# Tuning a minibinder against xanthine phosphoribosyltransferase

How do you grip a surface that is greasy in one place and charged right next door? This site on xanthine phosphoribosyltransferase from Pseudomonadota mixes hydrophobic side chains with arginines and exposed backbone. A binder has to cover the former without stranding the polar groups away from water.

The target sequence: MSEKYYIGWDDFHRHTKKLAGQIKQAGNFNKIVAVSRGGLLPAGIIAYELDIRNCETINMSSYDNNYDRRPDDKIELHADLSGVDEQTLIIDDLSDSGRTFRILRGMFPKAKFVSVYAKPQGAGEVDIYAERLPDEWIVFPWDL

The starting minibinder, 79 residues long: HPITYKEAGAQLLSSALELFEVLHDKEEAGVPAAIVEEYIVKVRGNYNEFLKIDKNDADLIQYHVDRMAELRREIRALN

A model of the two together, with the target as the first chain:
């Protein structure tokens, strides 16, 4: 039997618009930081839904213990992360273990951490999420 | 060859995020949460103070780089 949980484009679109509505209810935001790459897709939708033009990305894979510091793997910090505050959304597609958001919250404790989805073990690290997912292998529509 | 403000800023941010990963691992391994939080505050504070310095002050730039290295050693030594 398949142990995979599939999310379609229609589901993802509906869930991301639900998330945008929840964010509108929570406050006023003027900056998005998308966690690359998974956060890029919902961040694009949310930027339009909330009319937010100030969008940056951060690549967390460069901070993983499993990555060597090769010359071409260095993080280029082109994003203006010095301006992150309580009007900043940090966006990912899924909070699986919650580790990414826990690490980023250490640096940006005033930011609002949002994801479209959260697994049980990752939900505690998310401020706002649209849908809870089972603890299974999630297959997103952009992975097919 | 002296590190520039821009290079130091990138290095300090990368180090801070790495050290937060280490700190959370230490907490899972039994280091008290209060100690972990104390270091998170110190690491973030060093970066935030760096953002305020004169970008041409080479000594102060190096001070914050050295401070982060000191914090790294202390954090890695936590039991």
């Amino acid at each position: 039997m398949s142990e995979k949980y599939y999310i379609g484009w229609d589901d993802f679109h509906r869930h991301t618009k639900k998330l945008a509505g929840q964010i509108k209810q929570a406050g006023n935001f003027n900056k998005i930081v998308a966690v690359s790459r998974g956060g890029l897709l919902p961040a694009g939708i949310i930027a339009y839904e909330l009319d937010i033009r100030n969008c940056e990305t951060i690549n967390m894979s460069s901070y993983d213990n499993n990555y060597d510091r090769r010359p071409d793997d260095k993080i280029e910090l082109h994003a203006d992360l010095s301006g992150v505050d309580e009007q900043t959304l940090i966006i990912d597609d899924l909070s699986d273990s919650g580790r990414t958001f826990r690490i980023l919250r250490g640096m940006f404790p005033k930011a609002k951490f949002v994801s479209v989805y959260a697994k049980p073990q990752g939900a505690g690290e998310v401020d706002i999420y649209a849908e809870r997912l089972p603890d299974e292998w999630i297959v997103f529509p952009w992975d097919l | 060859h002296p590190i520039t403000y821009k290079e130091a800023g990138a290095q300090l941010l990368s180090s801070a995020l790495e050290l937060f990963e280490v700190l959370h691992d230490k907490e899972e391994a039994g280091v008290p949460a209060a100690i972990v939080e104390e270091y998170i505050v110190k690491v973030r504070g060093n970066y935030n103070e760096f953002l305020k310095i004169d970008k041409n002050d080479a000594d102060l730039i190096q001070y914050h780089v050295d401070r982060m290295a000191e914090l790294r050693r202390e954090i890695r030594a936590l039991n």

All structures and binding effects here are computed, not measured, and may be mistaken. Each round mutates the best design so far, called the baseline, which stays in place unless a variant beats it.

## Round 1: Phe20Met

Phe20, on the binder's first helix, rests against target Gly106 and Met107. Does Phe20Met weaken or strengthen the grip?

It greatly strengthens the predicted grip and enters the baseline. Met20 keeps both contacts and adds target Ile103, although binder Leu13 leaves Met107. A flexible chain probably fits this helix surface better than a rigid ring.

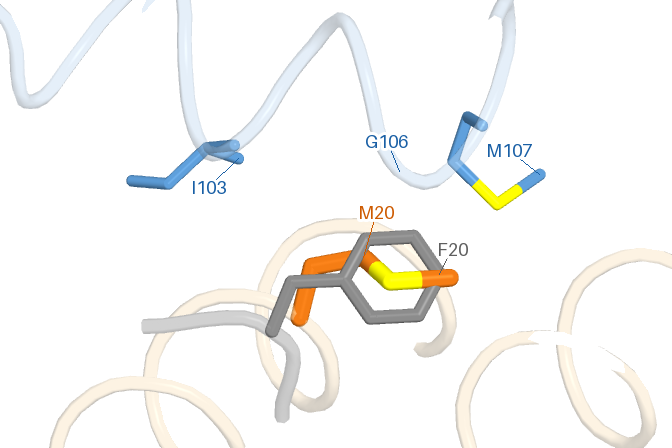
Phe20Met with target Ile103, Gly106 and Met107, showing the old side chain in gray, the new in orange and the target in blue. Dashes in these pictures mark polar contacts in a single prediction; the text counts only contacts that most of the models share.

## Round 2: Ala16Met

Ala16, a turn away, touches target Met107. How does Ala16Met compare with the baseline?

Its predicted affinity falls far short. Met16 still meets Met107, but binder Leu17 and Met20 lose target Ile103, and binder Tyr47 loses Met107. The extra bulk seems to pry its neighbors away.

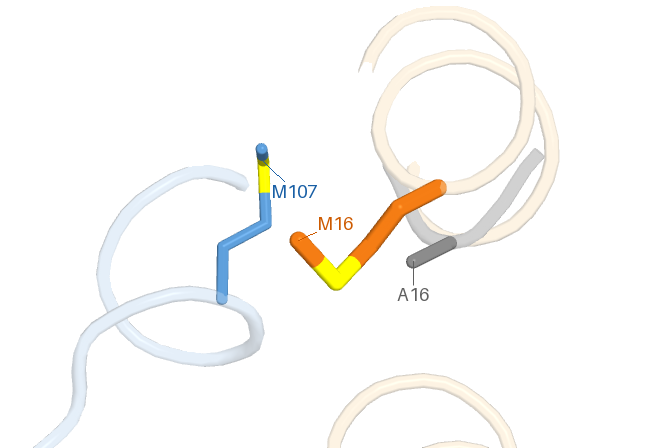
Ala16Met beside target Met107.

## Round 3: Leu13Tyr

The binder's Leu13 lies against target Leu77 and Leu81. Does Leu13Tyr hurt or help?

It hurts predicted binding badly. Tyr13 keeps only Leu81, the binder shifts, and its Leu17 loses target Met107. The ring may be the wrong shape for this spot.

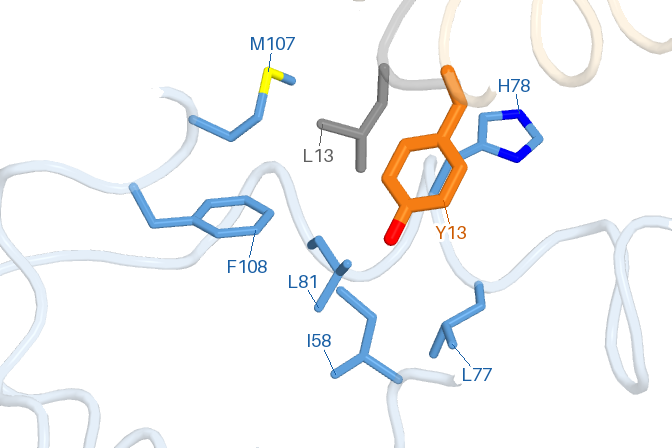
Leu13Tyr among target Leu77, Leu81, Met107 and Phe108.

## Round 4: Glu21Ser

Binder Glu21 touches target Ile103 and forms a salt bridge with Arg99. Can Glu21Ser go in without costing binding?

Yes, binding is expected to improve, and the mutation is kept. Ser21 retains Ile103, which binder Leu17 loses, and hydrogen bonds to target Asp64, Arg99 and the Asn65 backbone. Removing a negative charge near Asp64 likely relieves repulsion too.

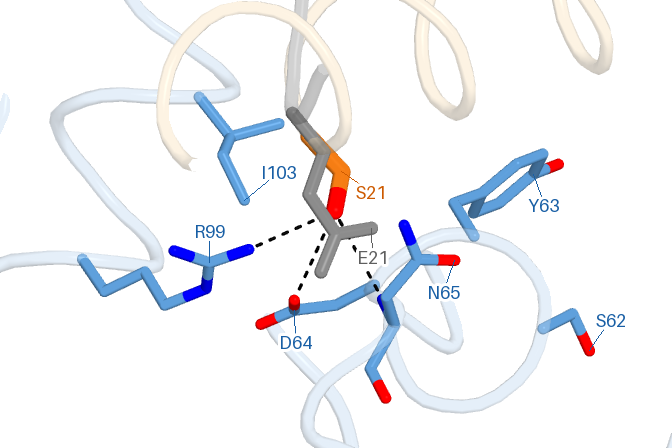
Glu21Ser with target Asp64, Asn65, Arg99 and Ile103.

## Round 5: Asp25Trp

Further along the first helix, Asp25 hydrogen bonds to target Asn65 and pairs with Arg99. Does Asp25Trp loosen or tighten the hold?

The modelled hold is far looser, and the binder has no reliable placement. Trading a charge partner for a bulky ring plausibly suits this polar patch poorly.

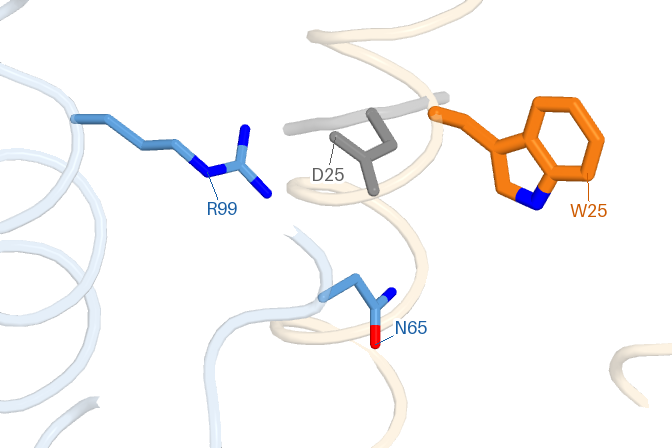
Asp25Trp, overlaid on the earlier design's pose, near target Asn65 and Arg99.

## Round 6: Leu13Trp

Binder Leu13 now touches just target Leu81. How does Leu13Trp measure up?

It trails far behind in predicted affinity. Trp13 adds target Ile58, Met107 and Phe108, and binder His24 hydrogen bonds to the target's Arg102 backbone. Yet the binder moves and its Leu17 loses Met107, suggesting that the ring makes room at a neighbor's expense.

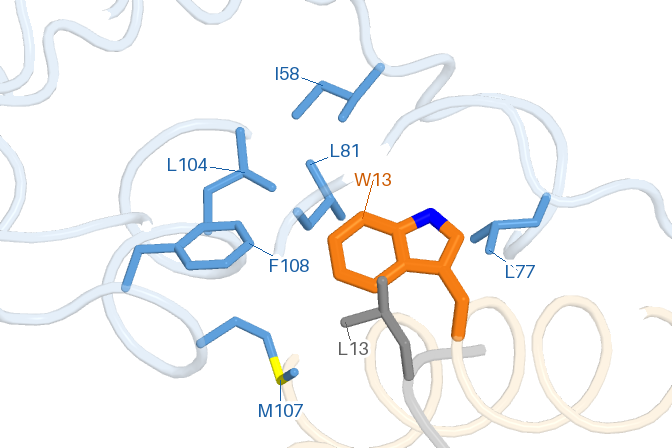
Leu13Trp among target Ile58, Leu81, Met107 and Phe108.

## Round 7: Leu13Phe

Leu13Phe gives the same position, against target Leu81, a purely hydrocarbon ring. Is that a help or a hindrance?

A hindrance: predicted binding drops, though less than with the other rings. Phe13 keeps Leu81 and adds target Ile58, Tyr63, Met107 and Phe108. Those contacts don't explain the loss, but leucine's smaller shape may fit more comfortably.

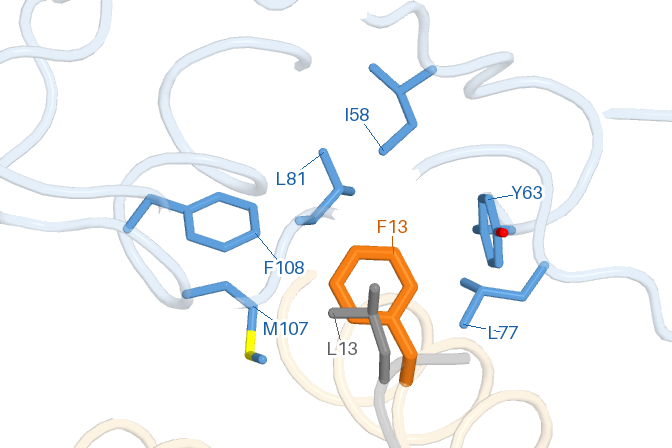
Leu13Phe among target Ile58, Tyr63, Leu81, Met107 and Phe108.

## Round 8: Ala10Asn and Val43Lys

Binder Ala10 has no lasting contact, while Val43, on the second helix, grazes target Met107. Can Ala10Asn and Val43Lys be made without losing affinity?

No, computed affinity drops sharply. Asn10 and binder Leu13 reach target Leu77, binder His24 bonds to the Arg102 backbone, and Lys43 skims target Gly106 and Met107. Binder Met20, however, loses Met107. A charge beside that greasy patch could be responsible, but neither mutation is tested alone.

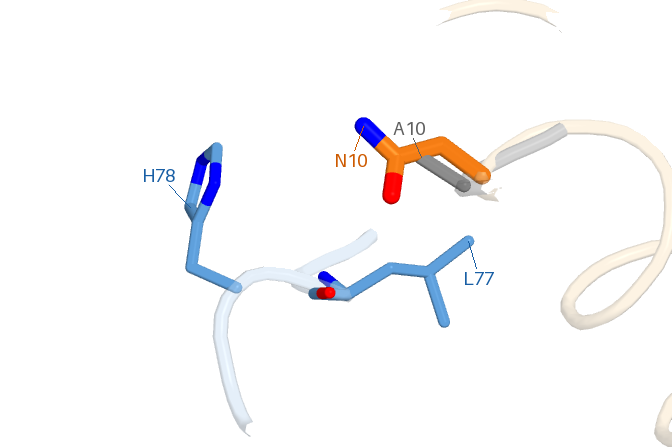
Ala10Asn near target Leu77 and His78.

## Round 9: Met20Gln

Binder Met20 covers target Ile103, Gly106 and Met107. Does Met20Gln strengthen or weaken the grip?

It severely weakens the predicted grip, leaving the bound arrangement uncertain. Glutamine is about as long as methionine but polar, so this patch apparently needs hydrophobicity as well as flexibility.

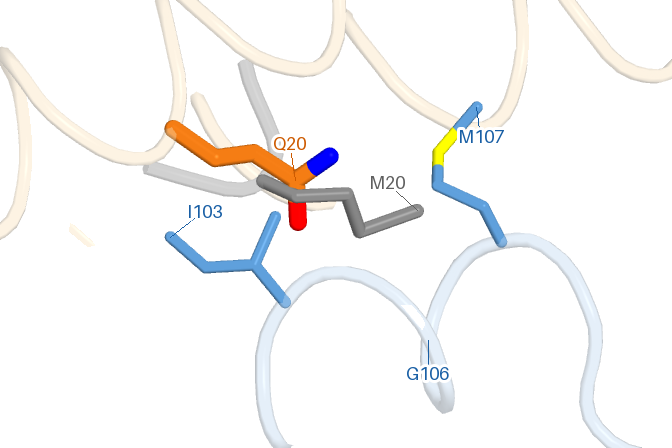
Met20Gln with target Ile103, Gly106 and Met107.

## Round 10: Leu17Val

Leu17, midway along the first helix, leans on target Tyr63 and Met107. Where does Leu17Val stand against the baseline?

It falls short in predicted affinity. Val17 keeps Tyr63 but swaps Met107 for target Met60, perhaps because valine lacks leucine's reach.

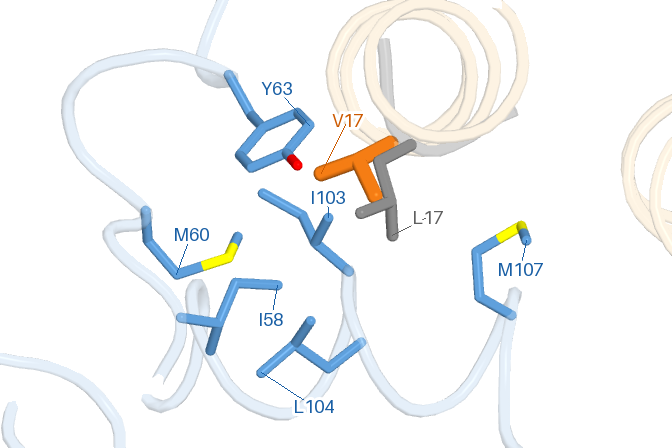
Leu17Val among target Met60, Tyr63 and Met107.

## Round 11: His24Asp

Binder His24 sits against target Arg102. Does His24Asp help or hurt?

It hurts greatly in the prediction, and no convincing complex emerges. An acid near arginine sounds attractive, but short, strongly hydrated aspartate may offer too little surface for packing.

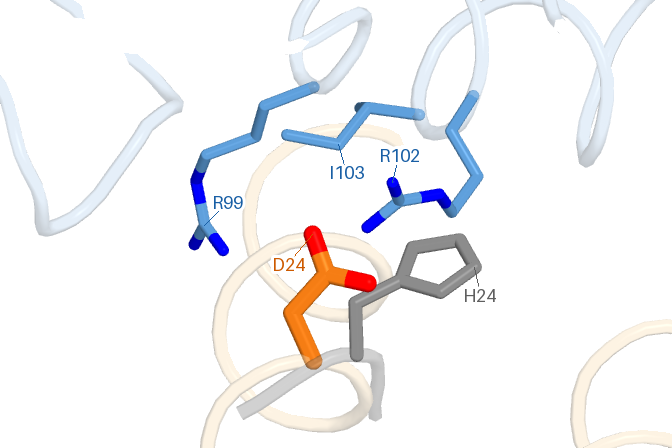
His24Asp, overlaid on the earlier design's pose, near target Arg99, Arg102 and Ile103.

## Round 12: Ala16Gly and His24Ile

Binder Ala16 touches target Met107, and His24 touches target Arg102. Can Ala16Gly and His24Ile go in together without sacrificing binding?

Yes, predicted binding improves, and both join the baseline. Gly16 only brushes Met107, while Ile24 contacts Arg102 and Ile103. Binder Leu13, Ser14 and Leu17 gain target Phe108, Tyr63 and Met60, respectively. The helix may settle more snugly, though the credit cannot be divided between the mutations.

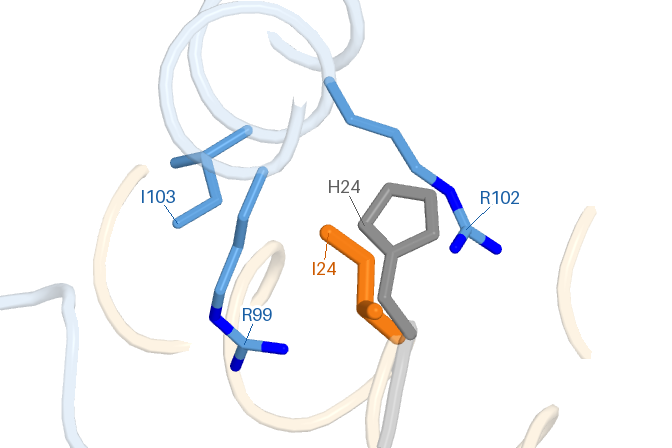
His24Ile with target Arg99, Arg102 and Ile103.

## Round 13: Ile40Ala

Ile40, on the binder's second helix, meets target Gly106. Does Ile40Ala tighten or loosen the hold?

Neither: the modelled hold is essentially unchanged, and the baseline keeps Ile40. Ala40 makes no persistent contact, so that touch probably contributes little.

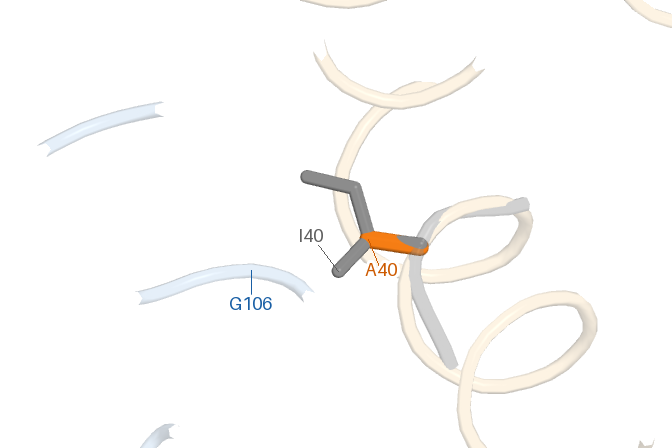
Ile40Ala beside target Gly106.

## Round 14: Arg72Val

Arg72, on the binder's third helix, has no regular partner on the target. How does Arg72Val compare?

It closely matches the baseline's predicted affinity and is not adopted. Target Tyr63 gains packing from binder Ser14 and loses it from Glu18. Val72 itself stays unengaged, which likely explains the tie.

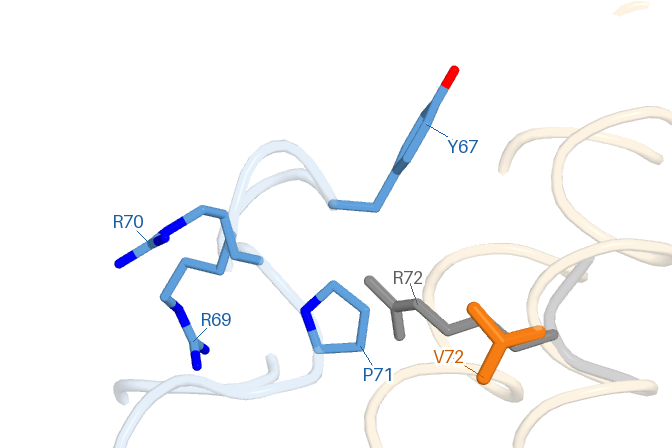
Arg72Val with target Tyr67, Arg69, Arg70 and Pro71.

## Round 15: Ser14Tyr and Asp25Gln

Binder Ser14 hydrogen bonds to target Tyr63, and Asp25 pairs with target Arg99. Do Ser14Tyr and Asp25Gln hurt or help?

Together they hurt predicted binding substantially. Tyr14 trades the hydrogen bond for packing, Gln25 hardly reaches Arg99, and binder Leu17 and Glu18 lose target Met60 and Tyr63, respectively. Crowding, the missing salt bridge or both could be responsible.

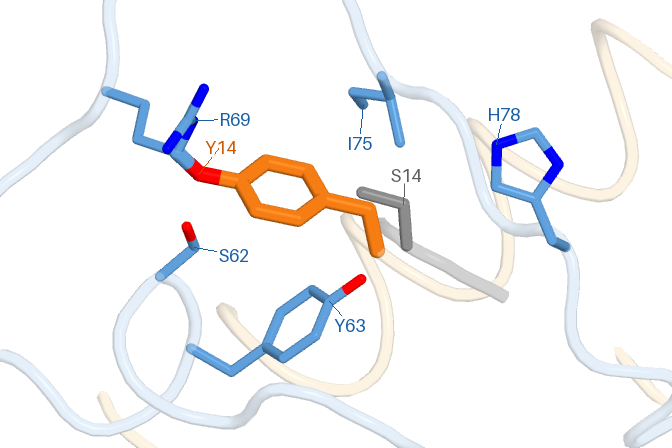
Ser14Tyr near target Tyr63, Ile75 and His78.

## Round 16: Ser21Glu and Arg44Gln

Binder Ser21 hydrogen bonds to target Arg99 and the Tyr63 backbone. Arg44, on the second helix, bonds to the target's Gly106 backbone and lies across Met107 and Pro109. Are Ser21Glu and Arg44Gln safe for binding?

No, a large drop is expected. Gln44 loses Met107, while Glu21 regains its Arg99 salt bridge but approaches target Asp64. The binder shifts, breaking its Ser14 hydrogen bond. Charge repulsion would fit round 4, although Gln44 may share the blame.

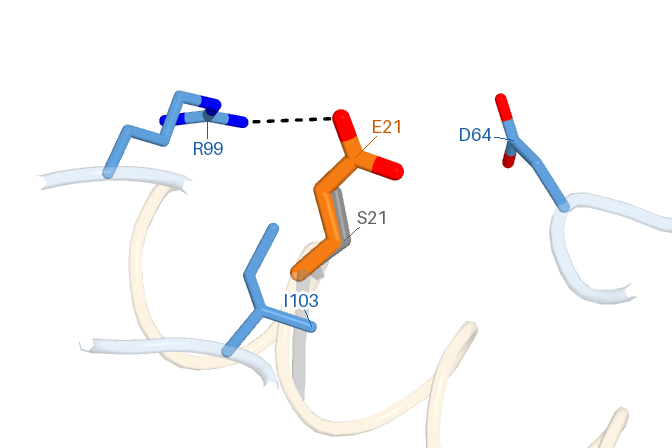
Ser21Glu near target Asp64, Arg99 and Ile103, with the old binder overlaid on the new pose.

## Phe20Met, Glu21Ser, Ala16Gly and His24Ile together

The best design is the round 12 variant, which carries these four mutations. It is predicted to bind far better than the start, with a confidently modelled interface.

Its sequence: HPITYKEAGAQLLSSGLELMSVLIDKEEAGVPAAIVEEYIVKVRGNYNEFLKIDKNDADLIQYHVDRMAELRREIRALN

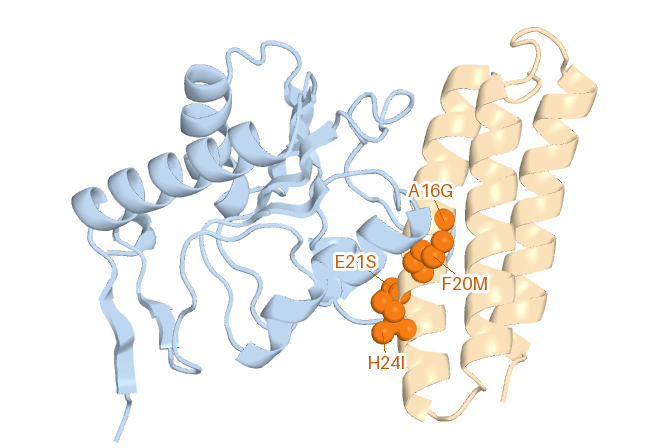
The final complex, with the target pale blue, the binder pale orange and side chains that differ from the start as orange spheres.

## What this target wants

The predictions favor a first helix with nonaromatic, hydrophobic side chains: Leu13 against target Leu81 and Phe108, and Leu17 and Met20 over target Ile103 and Met107. A tiny residue at binder position 16 does well together with isoleucine at 24.

Around that core, they favor small hydrogen bonders, with Ser14 facing target Tyr63 and Ser21 facing target Arg99. The best model also pairs binder Asp25 with Arg99, Glu27 and Glu28 with target Arg102, and Arg44 with the target's Gly106 backbone. Binder positions 40 and 72 look more forgiving.

On the binder, the predictions argue against rings at 13, bulk at 16 or 25, a shorter chain at 17, a polar one at 20, and acids at 21 or 24.